# Designing a nanobody against an archaeal cupin protein

The target is a cupin type-2 domain-containing protein from unclassified Candidatus Bathyarchaeota, and the binder is a 117-residue nanobody.

Target sequence: MEIIEYLDQPKFEFVSDVLGRVLINGKNMTFFIVEIPFGKNVPLHSHPHEQMGICLAGEAEFSNGIEKKIVRKGMVYRFEPNEKHEVRTINTDSSIFLDVFSPPRSEYIAMQKRFESVNH

Starting nanobody: QVQLAESGGGLVQPGGSLRLSCSASGGIDPNYIVGWYRQAPGKQRELVASIRLSSSGNTNYADSVKGRFTISRDNVEKRVYLEMNNLKPEDTAVYYCNAINLTGEYWGQGTQVTVSS

The predicted pose of the binder on its target:
């Protein structure tokens, strides 16, 4: 049994100006928090991992390169494997998302170790 | 989809220098993290140096190479370099370029560095 406080997990620069936290990297999935400041984005990309998530705070524009939708606190989403996606914070000082990947994104642990910067 | 290519390995005497180069097919993504790893025979692969290609340019080095190795980027040639100075026999290994972006993690085929009298 593994139990953590997510606010105690170290932050790292995930992409430019965007902070990430690896919460739990399990055998079959990764739990990951991303915080996107106002006007910043995780740029349009895709990956083979299925991704599900929930908006924990704030408001963002989600895009798959074809359509755009507004996601607010409490809204849940899924990206199919290799589905393109981009997320940009709008209207609020930041937005915060819990993302779940399967299979695991173990390379995020390496990113955290290399570039841990803000949680001390 | 991304393919990494290393160059610049070879044979050098102790105290000598080499410069490794890494390039990526499709060009350099500003969100890449590029690293150099090495693996000596019978040992686990270890991180040597890494650089974030964003405007921050943050770097990290293994303690065993601090002050001797420098990782850098060339935005014009779209390459990442590892300058290795004051080489020691213990630096003998296959050196691999590694990159992480939003899609995943990528590895080059490796380049041999041999430091011997």
């Amino acid at each position: 049994m593994e139990i953590i406080e997510y606010l105690d997990q170290p932050k790292f620069e995930f992409v430019s100006d965007v902070l990430g936290r690896v919460l739990i990297n399990g055998k079959n999935m990764t739990f990951f928090i991303v915080e996107i400041p106002f006007g910043k984005n995780v740029p349009l990309h895709s990956h083979p991992h299925e991704q599900m998530g929930i908006c924990l705070a704030g408001e963002a524009e989600f895009s798959n390169g074809i359509e755009k939708k507004i996601v607010r606190k409490g809204m849940v989403y899924r990206f199919e494997p290799n589905e393109k996606h981009e997320v940009r914070t709008i209207n609020t000082d930041s937005s915060i998302f819990l993302d779940v990947f399967s299979p695991p994104r173990s390379e995020y642990i390496a990113m955290q170790k290399r570039f841990e910067s803000v949680n001390h | 989809q991304v393919q990494l290519a290393e160059s610049g390995g070879g044979l050098v005497q102790p105290g000598g220098s080499l410069r490794l180069s890494c390039s990526a097919s499709g060009g350099i993504d500003p969100n890449y993290i590029v690293g150099w790893y090495r693996q000596a025979p019978g040992k686990q692969r270890e991180l040597v140096a890494s650089i974030r290609l964003s405007s921050s340019g943050n770097t990290n080095y293994a303690d065993s190479v601090k002050g001797r190795f420098t990782i850098s980027r060339d935005n014009v040639e779209k390459r990442v370099y590892l300058e290795m100075n004051n080489l020691k026999p213990e630096d003998t290994a296959v050196y691999y370029c590694n990159a992480i972006n939003l899609t995943g993690e990528y590895w080059g085929q490796g380049t041999q560095v041999t430091v011997s009298s």

The site combines a helical face of the target, including E107, M111 and R114, with strand and loop residues at E13–D17, around H45 and at R105. Numbering runs sequentially along each chain, without an antibody scheme, and all mutations are in the nanobody. Structures and effects on binding are both computed, and neither has been tested by experiment.

## 1. S50R/N98G

S50 in CDR2 rests against target R114, and N98 in CDR3 hydrogen-bonds to it. What do arginine and glycine do in their places?

Prediction: The calculation strongly disfavors the pair relative to the start and finds no reliable pose. Crowding, charge repulsion or the lost hydrogen bond could each contribute.

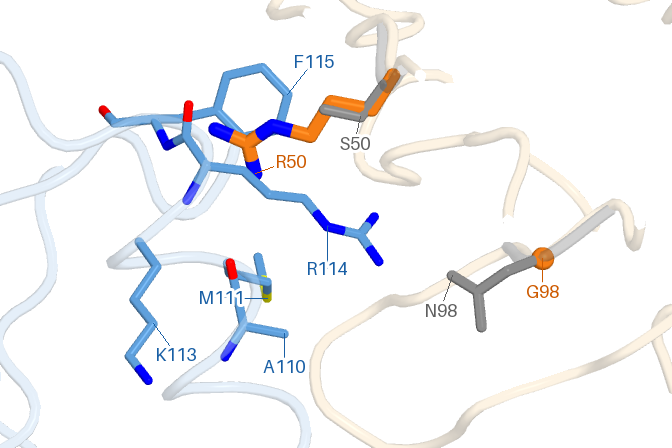
S50R/N98G is overlaid on the earlier pose near target M111 and R114, with old side chains gray, new ones orange and target residues blue. Only one of the repeated predictions is pictured each time, with dashes for its possible hydrogen bonds; a bond that most other predictions lack is treated as absent in the text.

## 2. N101D/L102N

In CDR3, N101 grazes target R105, while L102 nestles among target F14, V15, V42, P43 and H45 and hydrogen-bonds through its backbone to R105. How does N101D/L102N fare?

Prediction: It is heavily disfavored, with no dependable binding geometry. Asparagine probably suits the largely nonpolar patch poorly, though the new charge at 101 may also matter.

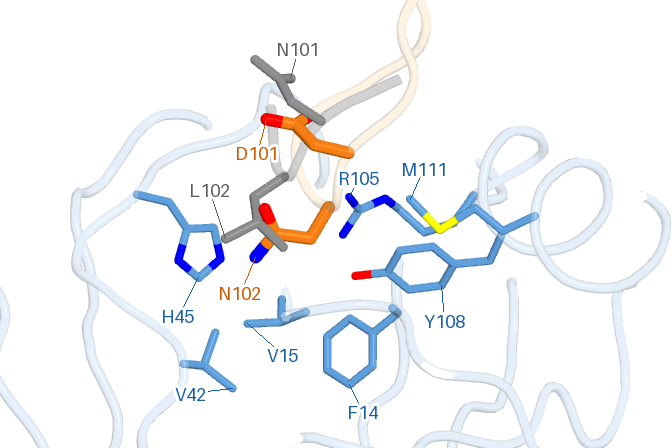
N101D/L102N is shown with target F14, V15, H45 and R105.

## 3. R52H/E105K

R52 in CDR2 forms a salt bridge with target E13, hydrogen-bonds to the backbone of E13 and F14, and touches F115. E105 in CDR3 lies against target E107. What follows from R52H/E105K?

Prediction: This design is disfavored by a wide margin. Its placement is uncertain, so contacts cannot show which mutation is responsible.

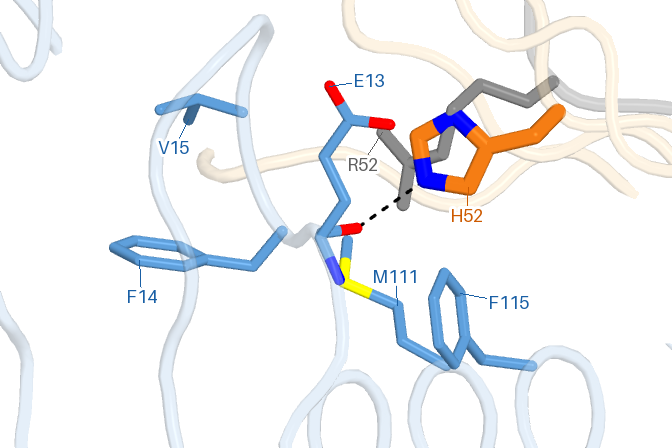
R52H appears beside target E13, F14 and F115.

## 4. S50K

S50 offers target R114 a small, neutral neighbor. What happens with lysine there as the only mutation?

Prediction: The calculation strongly disfavors it, and no convincing complex emerges. A long, positive side chain plausibly both crowds and repels the arginine.

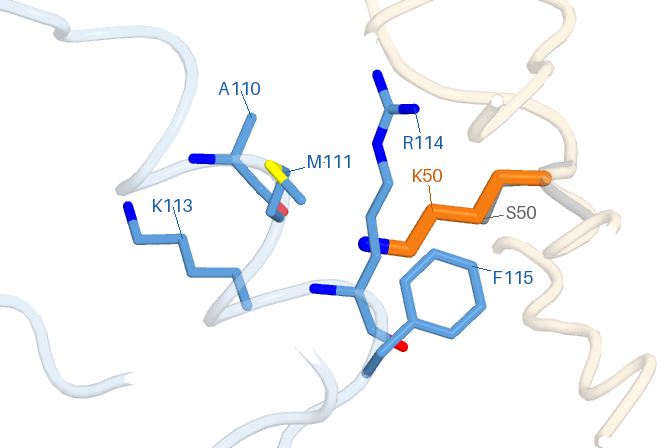
S50K is superimposed on the earlier pose near target K113 and R114.

## 5. S50Q

Glutamine is long but uncharged. How does it compare with S50 against target R114?

Prediction: S50Q is also sharply disfavored and lacks a reliable pose. Charge alone therefore cannot explain this position, and limited room is the likelier common cause.

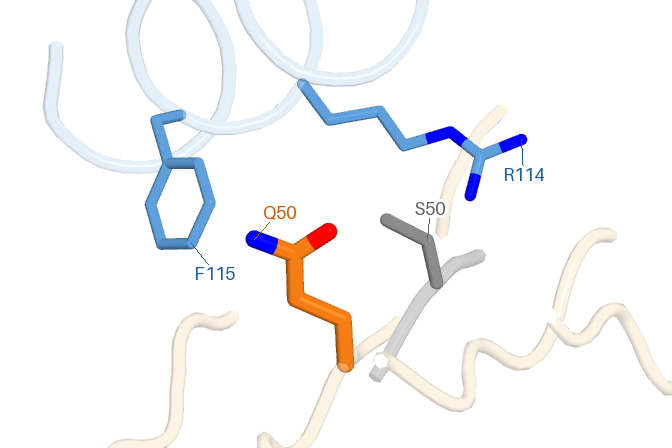
S50Q is shown with target R114 and F115.

## 6. R52S/T103V

R52 engages target E13, F14 and F115, while T103 in CDR3 makes backbone-mediated hydrogen bonds with target S46 and R105. What is the effect of R52S/T103V?

Prediction: The pair is strongly disfavored, leaving the pose unresolved. Both mutations remove interacting polar groups, but whether either loss causes the drop is unclear.

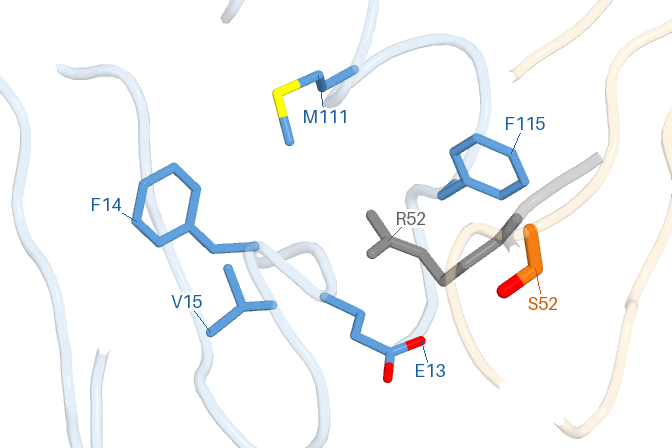
R52S is laid onto the earlier pose beside target E13, F14 and F115.

## 7. R52L/L53P

Next to R52 and its salt bridge with target E13, L53 has no consistent target contact. How does CDR2 respond to R52L/L53P?

Prediction: The calculation favors this design, which becomes the running best. L52 meets target F115 and V118, and P53 also touches F115. Nanobody S50 gains a hydrogen bond to target R114, while T103 loses its bonds to target S46 and R105. Nonpolar packing and a stiffer loop may outweigh the lost polar contacts, though neither mutation can be credited alone.

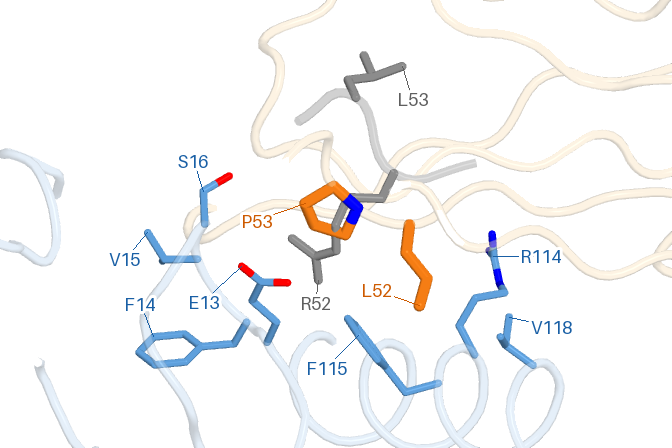
R52L/L53P appears with target E13, F115 and V118.

## 8. G35L/S55T

G35 in CDR1 lightly contacts target R114, and S55 in CDR2 hydrogen-bonds to target E13. What does G35L/S55T do to the running best?

Prediction: It is heavily disfavored, with no trustworthy pose. Leucine may need more space than position 35 offers, or threonine may disturb CDR2.

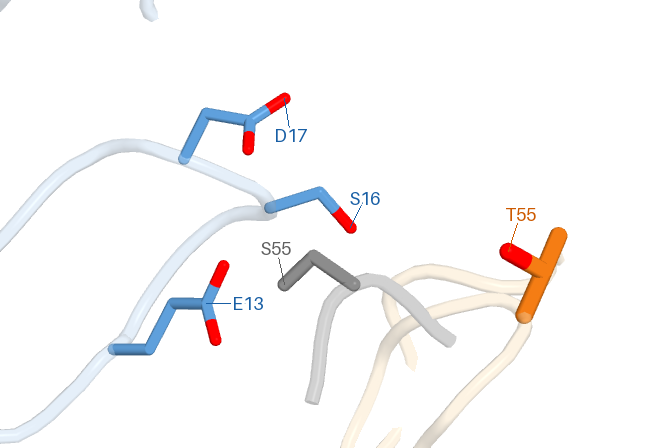
S55T is overlaid on the earlier pose near target E13, S16 and D17.

## 9. P30E

P30 in CDR1 makes no lasting contact with the target. What comes of replacing it with glutamate?

Prediction: P30E is favored and joins R52L/L53P in the running best. E30 only brushes target S16, but nanobody P53 now packs against that serine and S55 gains a backbone hydrogen bond to it. The bond from S50 to target R114 disappears. The benefit may be indirect, with removal of the proline letting the loops settle differently.

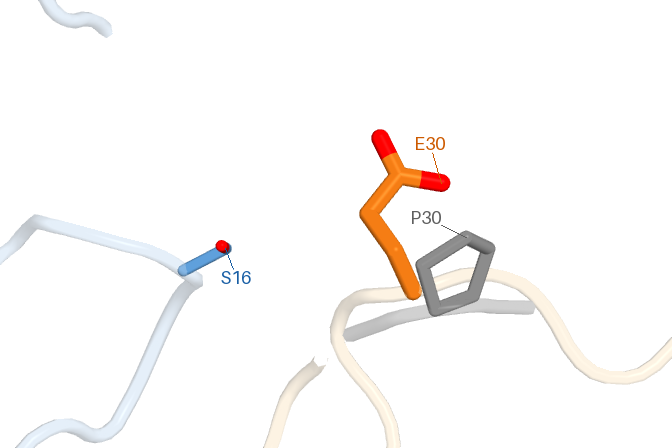
P30E is shown beside target S16.

## 10. I33L/S50R

I33 in CDR1 lies against target M111 and R114, and S50 also touches that arginine. How does I33L/S50R compare?

Prediction: The calculation disfavors it by a large margin. L33 keeps its contacts and adds target F115. R50 hydrogen-bonds to target S117 but puts positive charge near R114, which loses its contacts with nanobody Y37. Disruption around R114 probably outweighs the gains, consistent with the other mutations at 50.

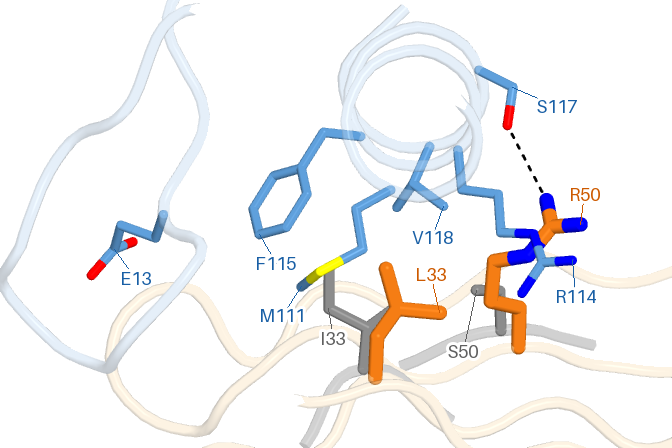
I33L/S50R appears among target M111, R114, F115 and S117.

## 11. I33N/N58T

I33 makes nonpolar contact with target M111 and R114, while N58 in CDR2 hydrogen-bonds to target N119. What results from I33N/N58T?

Prediction: This pair is favored and is carried into the running best. N33 still touches target M111 and hydrogen-bonds to R114 through both backbone and side chain. T58 has no steady contact, L52 leaves target F115 and V118, and nanobody S56 gains a backbone bond to target E13. Better hydrogen bonding around R114 is a plausible reason, although I33N is never tested alone.

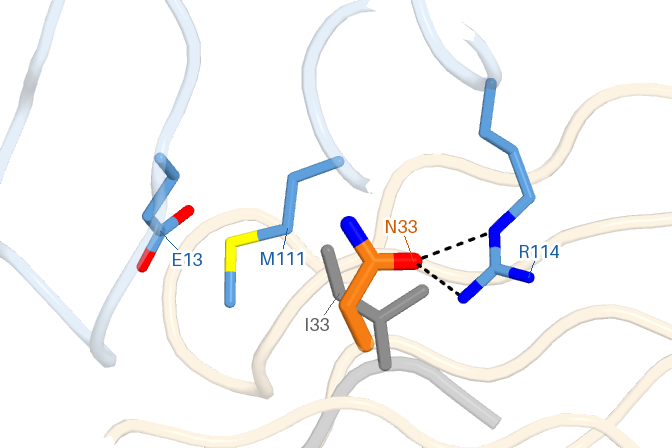
I33N is shown with target E13, M111 and R114.

## 12. I100F/T103G

I100 in CDR3 sits against target E107, A110, M111 and R114, while T103 now only skims target H45, S46 and E107. How does I100F/T103G fare?

Prediction: It is strongly disfavored. F100 touches the same residues and G103 remains peripheral, but nanobody L102 loses contact with target Y108, and S56 its backbone bond to target E13. The bulky ring or the flexible glycine may shift CDR3, though the contacts do not clearly explain so large a drop.

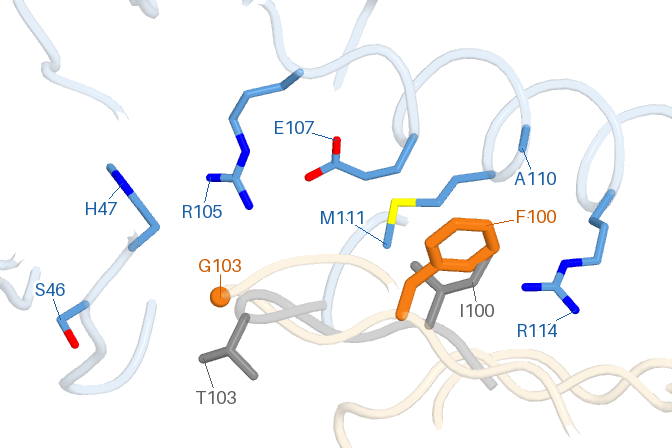
I100F/T103G appears with target S46, E107, M111 and R114.

## 13. I100M

What if the branched I100, lying along the target helix from E107 to R114, becomes a flexible methionine?

Prediction: The calculation disfavors I100M, though less severely than the preceding pair. M100 keeps target E107, A110 and M111 but loses R114, and nanobody L102 again loses target Y108. Shape seems to matter here as well as hydrophobicity.

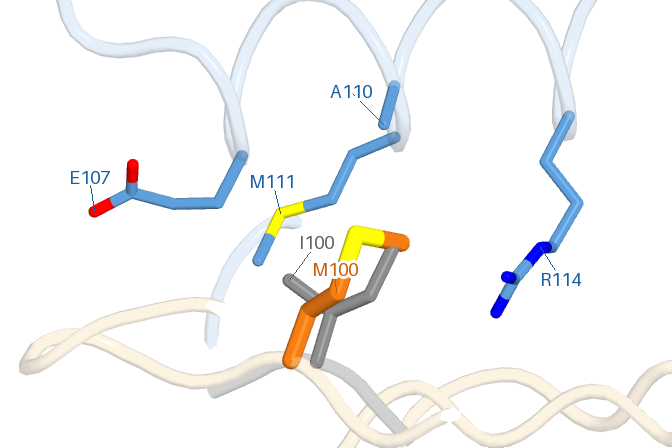
I100M is shown against target E107, A110, M111 and R114.

## 14. S56G

S56 in CDR2 hydrogen-bonds to target E13 through backbone and side chain. What does glycine do here?

Prediction: The calculation is essentially indifferent, and the running best keeps S56. G56 has no steady contact, and neighboring S55 loses bonds to target E13 and S16, while P53 gains target F14. These hydrogen bonds may bring little net benefit, perhaps because water can replace them.

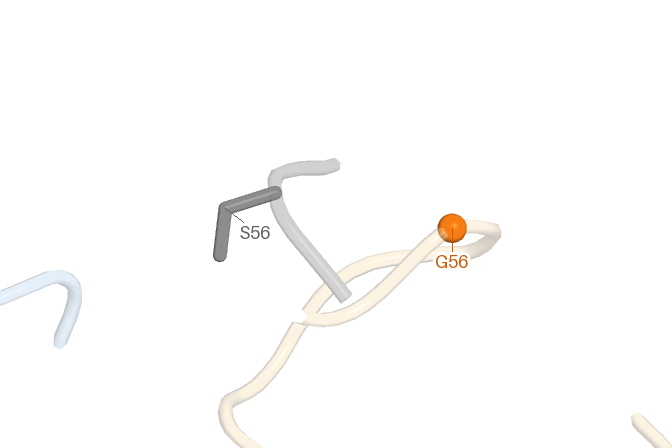
S56G is shown with the old binder laid onto the new pose and no target residue near enough to draw.

## 15. G35W/L102R

G35 grazes target R114, and L102 occupies the patch formed by target F14, V15, V42, P43, H45 and Y108. What follows from G35W/L102R?

Prediction: The design is heavily disfavored and cannot be placed reliably. Tryptophan may crowd position 35, and arginine would bring charge into a mostly nonpolar patch; either could be enough.

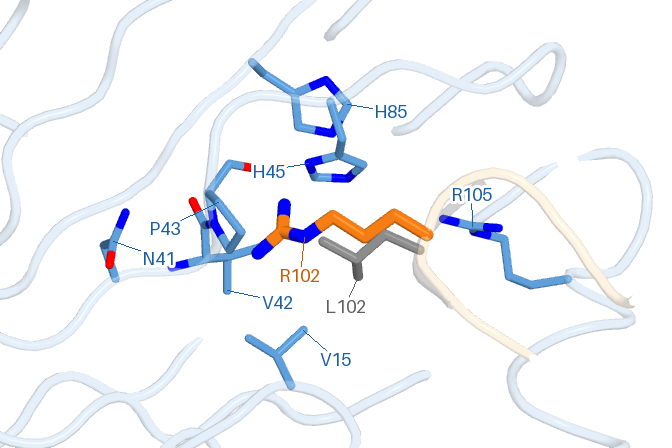
L102R is superimposed on the earlier pose near target V15, V42, P43 and H45.

## 16. E30D/I100N

E30 lightly touches target S16, while I100 covers target A110, M111 and their helical neighbors. How does E30D/I100N compare?

Prediction: The calculation strongly disfavors it and yields no dependable pose. Lost nonpolar packing at 100 seems the likelier cause, but E30D may contribute.

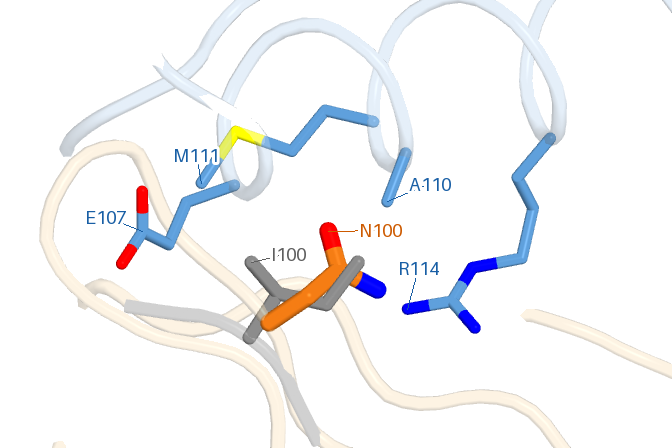
I100N is laid onto the earlier pose beside target E107, A110, M111 and R114.

## 17. I100F/G104I

I100 rests on the target helix, and G104 in CDR3 just reaches target E107. What is the effect of I100F/G104I?

Prediction: This pair is disfavored by a wide margin, with no settled pose. Two larger side chains may overfill the space between CDR3 and the helix.

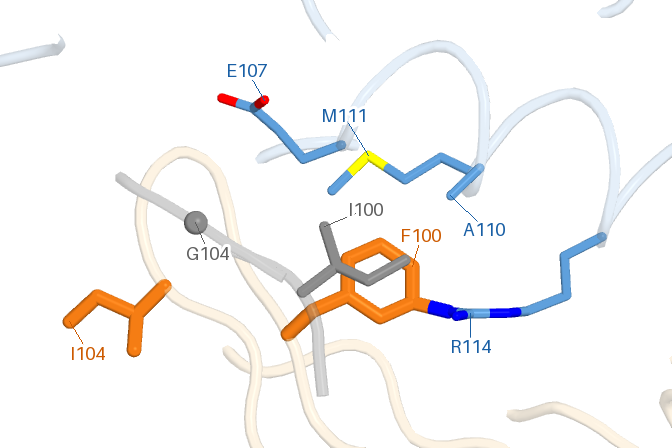
I100F/G104I appears with target E107, A110, M111 and R114.

## What this target wants from a binder

The overall best is design 11, carrying P30E/I33N/R52L/L53P/N58T. The calculation strongly favors it over the start and predicts its interface with confidence.

Final nanobody: QVQLAESGGGLVQPGGSLRLSCSASGGIDENYNVGWYRQAPGKQRELVASILPSSSGTTNYADSVKGRFTISRDNVEKRVYLEMNNLKPEDTAVYYCNAINLTGEYWGQGTQVTVSS

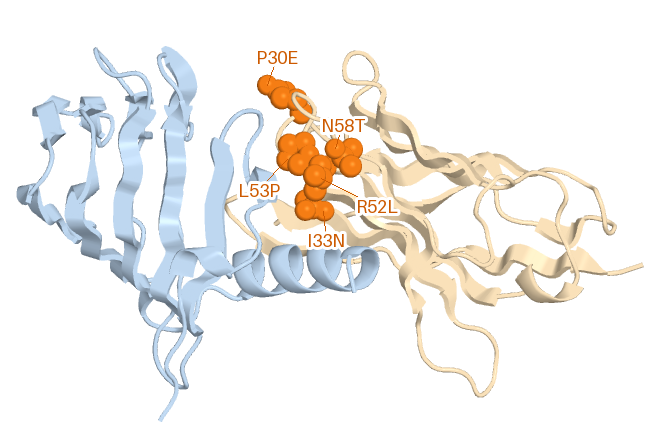
The whole final complex shows the target in pale blue and the nanobody in pale orange, with side chains that differ from the start as orange spheres.

The predictions favor surrounding target R114 with neutral hydrogen-bonding partners, here nanobody N33, Y37 and N98, supported by L47 and a small serine at 50. In CDR3 they favor aliphatic side chains: isoleucine at 100 against the target helix, and leucine at 102 in the patch around target F14, V15 and V42.

The favored loops carry glutamate at 30 and the L52/P53 pair, with P53 and S55 meeting the target's E13–D17 stretch. The starting salt bridge to target E13 is not essential, and position 56 tolerates glycine.

The clearest things to avoid are long side chains at 50, positive or neutral, and methionine in place of I100. Bulk at 35, polar or charged residues at 102, and phenylalanine or asparagine at 100 also appear disfavored, although that evidence comes only from paired mutations.